# An antibody Fv against a DDE-type transposase

The target is a DDE-type integrase/transposase/recombinase from Actinomycetes, possibly a single domain of the protein.

Target sequence: MHDDPMQREFVTPAPNELWFSDITEHWTGEGKLYLCAVKDVFSNRIVDYSIDAQMTSSLAVSALNNAVLRRRDVAGCALHTDRGSPFRSRELQRALTGHRMTGSIGRDGA

Starting Fv: VH: QVQLVQSGAEVVKPGASVKVSCKASGYSFEGHAIHWVRQAPGQGLEWIGSIIIIIGDTNYAQKFQGRATLTVDTSISTAYMELSRLRSDDTAVYYCTRLSFSKGRVMDVWGKGTTVTVSS VL: DIVMTQTPLSLSVTPGQPASISCKSSQSLLDSNGYSLLSWYLQKPGQSPQSLIYKESNRFSGVPDRFSGSGSGTDFTLKISRVEAEDVGVYYCGQSFGLTSTFGSGTKVEIK

Modelled complex:
């Protein structure tokens, strides 16, 4: 069951207003990999990503920083995530603040 | 030990398609991206596109949008580039290359290239 | 797209003398950690490109220390302190940080 209702019906008038990010797990012949992707709601395209064997806050921070490098002018952009622990980290919150972005977390039934 | 092995040279007619393969070995294929770059005779390097291996997400240079198709077969660690509606100015050496994330996004491993000749 | 402008287009160097290649990007290549994500490649005659420098100034393993990179967020230089015969080829700057990649037009280095 999805508890991220923002993804279901969103349209924004311009790029870099609302980004979604989540982490997916992929089993490979060489072991498990995690991919953290950042997607722009305007285009529904991946802005950038990161990949690692471990699901840590640095995975999320790297994906965010990569996406900011691609787009540059992101002040005021909101990043919407699930409630997973990499997205609740102090490191991610510092990165968001440093880019003049804000965080938004999907509802978990509260 | 880390290497990308590309398929052999191709001679094709204008209007046809070509599919070049790129087999990876010696590293975690799914943990990287593959980029494709071509070089026409006497010319510089021209980026074609990229693919995020584990999910198949692709990006293309505008010049190749609609003509180039990048795919992967992870069961054999192989990436493919298909170019359709070939013209004489598509004659080039086509390279696959691995993008390193740990070194700040650099193409750190290159295939030997596949010569594609479009003969009218 | 980020445009990479590379000069000179060719360079003829006496063995043992220095060489310098310039690369300018149409926008800053600085990441949020302060690194410039600019790479240098060498294509020797008859070979595929090989990686020389990443993040502006970091040499790949096996690259001699006579190669050095420097720059600012938009202006970059590759220097070869003493050109040797094995350094002959075409040098390219490049960037890959926006899901796309672009390269300079290349600088052919020859020995005279």

The site spans target strands (including R45, I46, D48 and Y49), a helical face (including N65, L69, R70 and H99) and loops carrying T28, E30 and R72. Numbering is sequential along each chain, and binder residues are marked heavy or light. All structures and binding effects described here are computed, not measured. Each variant is built on and compared with the template, the best design so far.

## The strands and the adjoining helix

The first variant is heavy N59W, in CDR-H2, where the asparagine grazes target R45 and R70. The predicted binding outcome is a loss. The variant cannot be placed reliably, but an indole may be too bulky between these arginines.

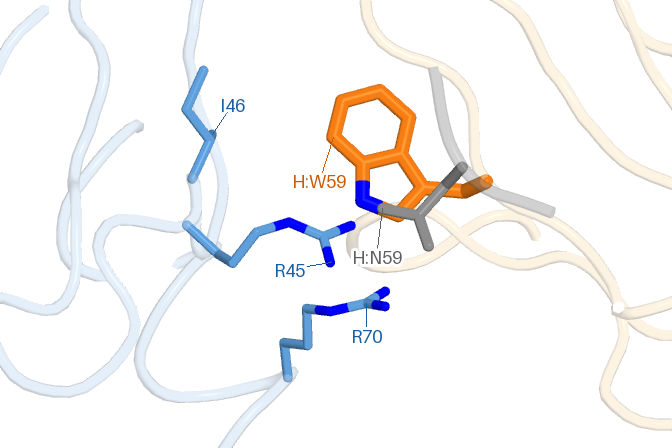
Heavy N59W beside target R45, I46 and R70, with the old side chain gray, the new one orange and target residues blue. Here and below, any dashes link polar atoms that lie close in one sampled model; only those that persist from model to model count as bonds in the text.

Heavy I52F is paired with light S32N. The isoleucine rests on target Y49, while the serine brushes target N65 and H99. The binder may well bind far less avidly, according to the prediction. No dependable pose emerges, and neither change can be blamed individually.

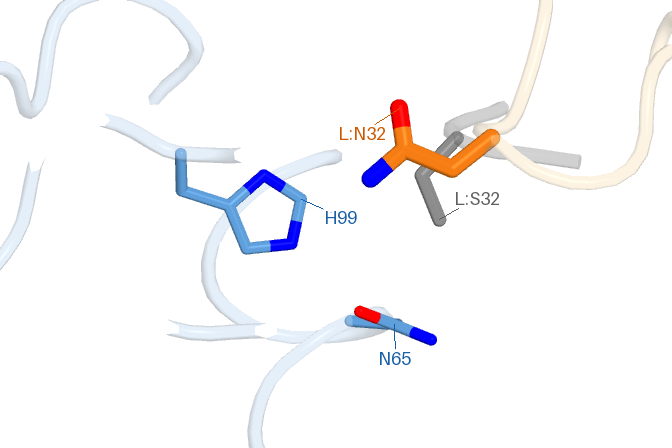
Light S32N, laid onto the template's pose, near target N65 and H99.

Heavy R105, in CDR-H3, forms a salt bridge with target D48 and lies against target N66. With heavy R105L, predicted binding goes down. The new pose is uncertain, but leucine cannot pair with a carboxylate, so the missing charge is a likely cause.

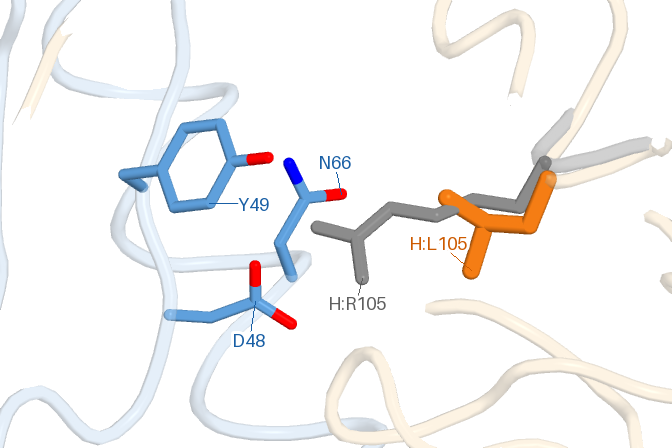
Heavy R105L, overlaid on the template's pose, with target D48, Y49 and N66.

Heavy I52V shortens the side chain on target Y49, and light S28D alters a residue whose backbone hydrogen-bonds to target R72. The pair is expected to weaken binding greatly. No trustworthy pose results. Both larger and smaller replacements for heavy I52 have now fared badly, though neither is tested alone.

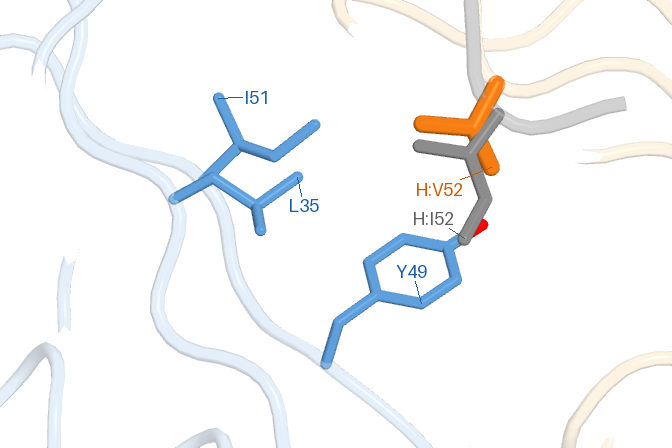
Heavy I52V near target L35, Y49 and I51.

Heavy N59Y revisits the position beside target R45 and R70, while light D31V replaces an aspartate lying against target L69. The computed outcome is a large loss, without a settled pose. Tyrosine may share tryptophan's difficulty at heavy 59, although the valine could also contribute.

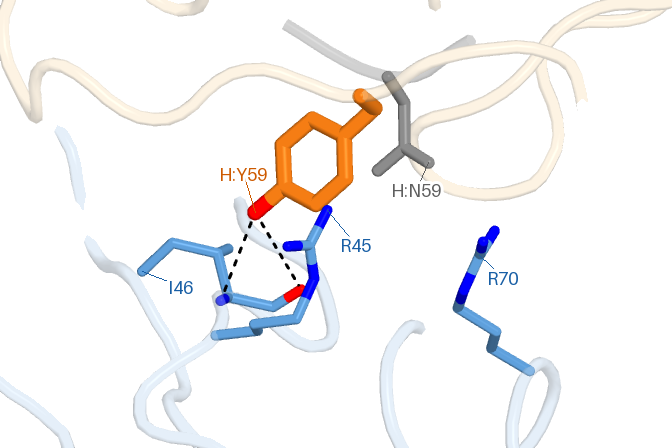
Heavy N59Y with target R45, I46 and R70.

## CDR-H1 and the borders of the strands

Heavy S28A removes the hydroxyl from a serine that hydrogen-bonds to target E30. The modelled binder may well bind much as before, and the template stays. Alanine touches target E30 and hydrogen-bonds to it through the backbone, which perhaps compensates.

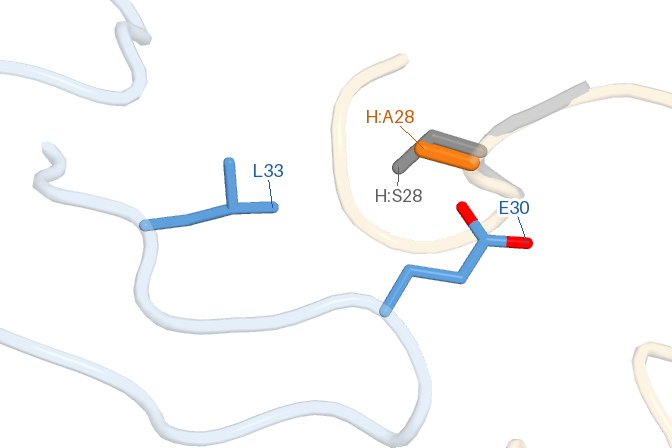
Heavy S28A beside target E30 and L33.

Heavy G31F adds a ring where glycine only skims target L33 and I51. Predicted binding falls, and the placement becomes unreliable. Despite the hydrophobic neighbors, there may be too little room, or the loop may need glycine's flexibility.

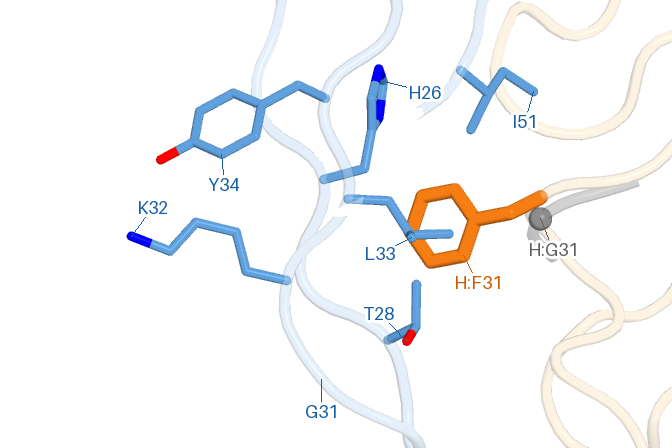
Heavy G31F, superposed on the template's pose, near target H26, T28, L33 and I51.

Heavy T58I alters a residue whose backbone hydrogen-bonds to target R45. The change is predicted to weaken binding, and it yields no firm pose. Isoleucine could make the same backbone bond, so the contacts do not explain this result.

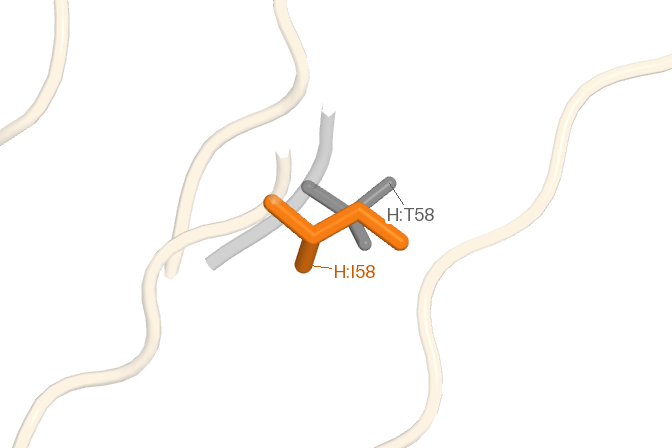
Heavy T58I, with no target residue close enough to be drawn.

Heavy A33G trims an alanine at the fringe of target Y49, and light L99Y replaces a leucine lodged against target Y49 and R70. The predicted result is a large loss. With the pose unresolved, crowding by tyrosine and loosening by glycine both remain plausible.

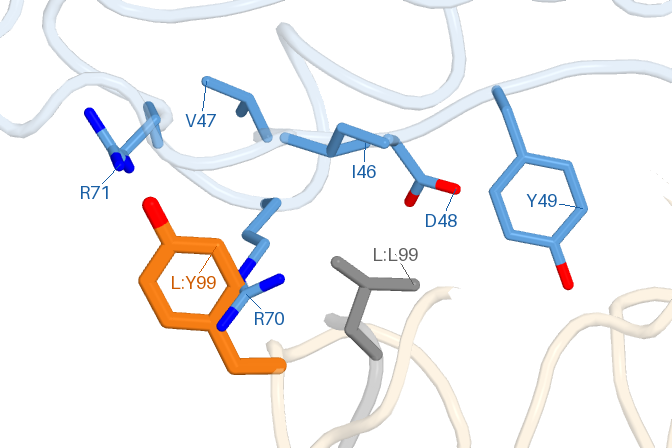
Light L99Y, laid onto the template's pose, near target D48, Y49 and R70.

## The helical face and the E30 loop

Light S32Y and light T100L enlarge residues that scarcely reach the target, the serine near N65 and H99 and the threonine near R70. The binder is now expected to bind more avidly, and both changes enter the template. Tyrosine spreads across target N65, V68, L69 and H99, while leucine leans on target R70. Both probably bury additional surface, though their shares cannot be separated.

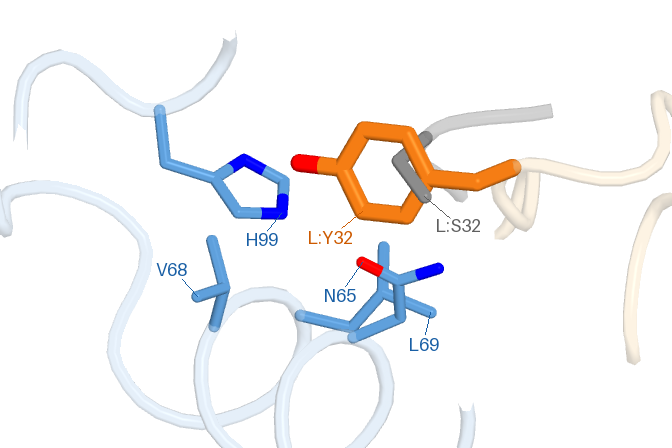
Light S32Y with target N65, V68, L69 and H99.

In this template, heavy S28 makes only glancing contact with target E30. With heavy S28T, computed binding goes up, and the change is kept. Threonine hydrogen-bonds to target E30 and nestles against target T28. A hydroxyl combined with a methyl group seems to offer more than either serine or alanine.

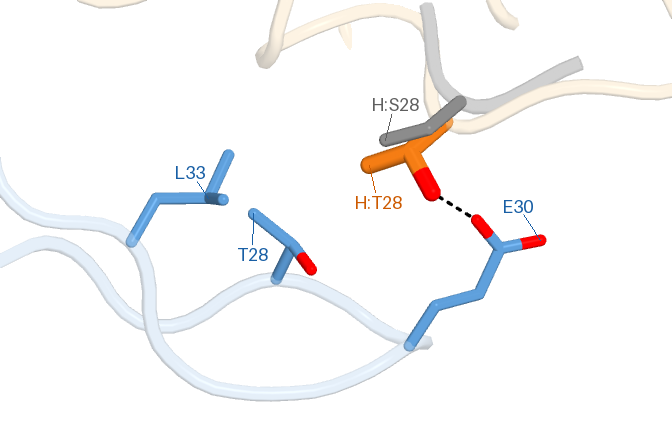
Heavy S28T among target T28, E30 and L33.

Heavy F101L and light F97I replace aromatic rings resting on target Y49 and L69, respectively. Together they are predicted to strengthen binding greatly, and both are carried forward. Isoleucine keeps the contact with target L69, whereas leucine merely grazes target I51.

Elsewhere, heavy I54 gains contact with target I51, and target R70 gains a backbone hydrogen bond from light G98 and packing from light L100. Heavy N59 loses a hydrogen bond to target R45, and light L99 loses its contact with target R70. The smaller side chains may let the surrounding loops seat better, but neither can be credited alone.

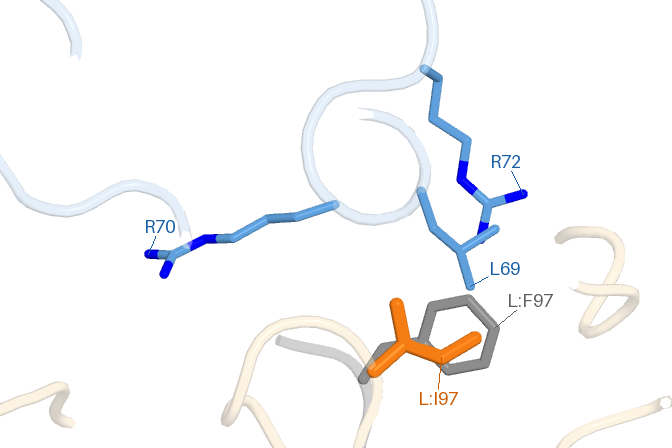
Light F97I near target L69, R70 and R72.

## Around target R45, L69 and R70

Heavy D57Q alters an aspartate that now lies against target I46, and heavy L101V shortens the leucine near target I51. The predicted outcome is a wash, so neither is retained. Glutamine contacts target R45 and I46 and hydrogen-bonds to the latter's backbone, heavy I55 also reaches target I46, and valine remains peripheral. Both positions may be tolerant, or the effects may cancel.

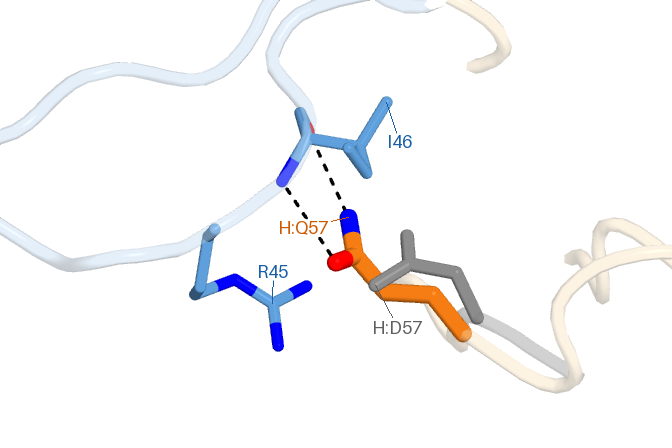
Heavy D57Q beside target R45 and I46.

Light L37P replaces a leucine at the margin of target L69, and light L100W enlarges the one on target R70. By the prediction, this binder may well bind less avidly. Proline meets target L69 and tryptophan stays on R70, but heavy N59 switches its hydrogen bond from target R70 to R45. Among other shifts, heavy T28 and I54 lose their packing with target T28 and I51, respectively. Either change could be nudging the Fv out of position.

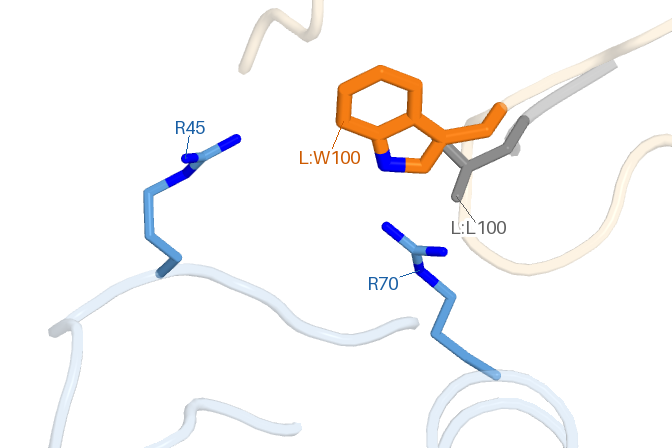
Light L100W with target R45 and R70.

Heavy Y27A and light D31E alter residues that only brush target E30 and L69, respectively. Modelled binding drops. Both replacements stay marginal, yet heavy T28 loses its packing with target T28, heavy I54 with target L33, and light Y32 with target V68. Gains at target R45 and Y49 apparently do not compensate. The original residues may help shape their loops.

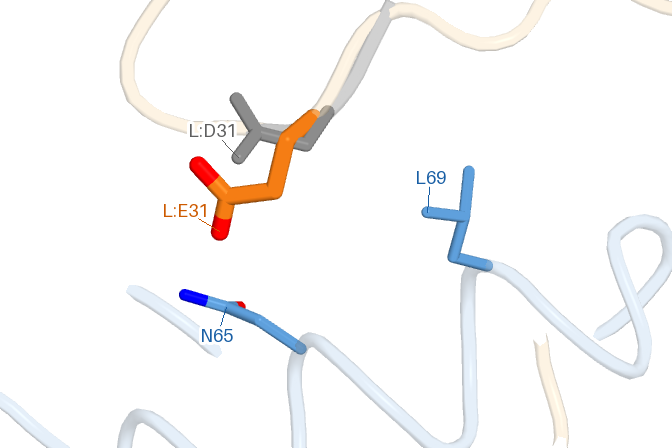
Light D31E near target N65 and L69.

Heavy H32Y replaces a histidine just within reach of target Y49, and heavy N59Y replaces an asparagine now hydrogen-bonded to target R70. The pair is expected to weaken binding sharply. Heavy Y32 finds no lasting contact, and heavy Y59 only skims target R45 and I46. Heavy L101 reaches target Y49, but light G98 and L100 both release target R70, and heavy D57 leaves target I46. Disruption around R70 is a likely cause, consistent with the other aromatic trials at heavy 59, though heavy H32Y may contribute.

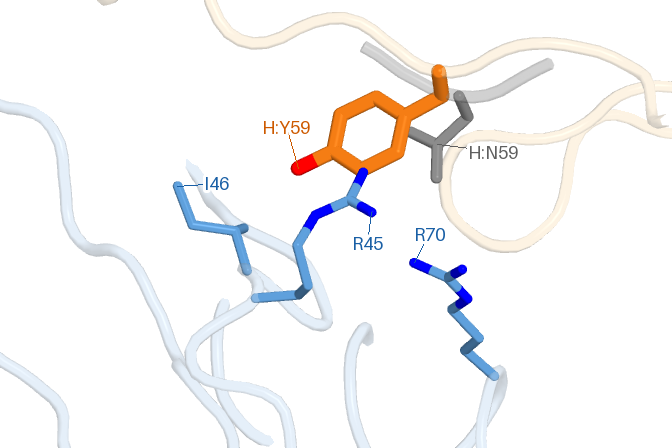
Heavy N59Y next to target R45, I46 and R70.

## The assembled interface

The best design carries heavy S28T and F101L with light S32Y, F97I and T100L. It is predicted to bind far better than the starting Fv, with a confidently modelled interface.

Final Fv: VH: QVQLVQSGAEVVKPGASVKVSCKASGYTFEGHAIHWVRQAPGQGLEWIGSIIIIIGDTNYAQKFQGRATLTVDTSISTAYMELSRLRSDDTAVYYCTRLSLSKGRVMDVWGKGTTVTVSS VL: DIVMTQTPLSLSVTPGQPASISCKSSQSLLDYNGYSLLSWYLQKPGQSPQSLIYKESNRFSGVPDRFSGSGSGTDFTLKISRVEAEDVGVYYCGQSIGLLSTFGSGTKVEIK

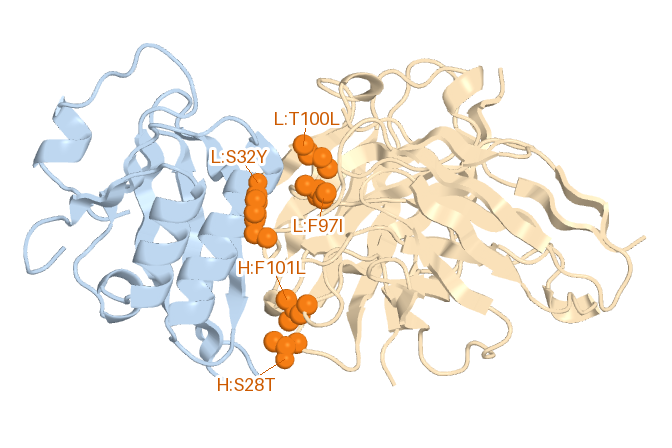
The final complex, with the target pale blue, the binder pale orange and side chains that differ from the start as orange spheres.

On the strands, the predictions favor aliphatic packing, with heavy I52 and light L99 on target Y49 and heavy I54 on target H26, L33, L35 and I51. They also favor a positive charge at heavy 105, opposite target D48. At the rim, threonine is preferred at heavy 28, beside target T28 and E30.

On the helical face, the favored combination is a broad aromatic at light 32, isoleucine at light 97 and leucine at light 100, together with leucine at heavy 101. The target's arginines are met by hydrogen bonds: R70 by heavy N59 and the light G98 backbone, R45 by the heavy T58 backbone, and R72 by light Q27 and the light S28 backbone.

The predictions argue against leucine at heavy 105, isoleucine at heavy 58, and large aromatics at heavy 31 or 59. Paired changes also counsel caution about resizing heavy I52 or placing large rings at light 99 and 100.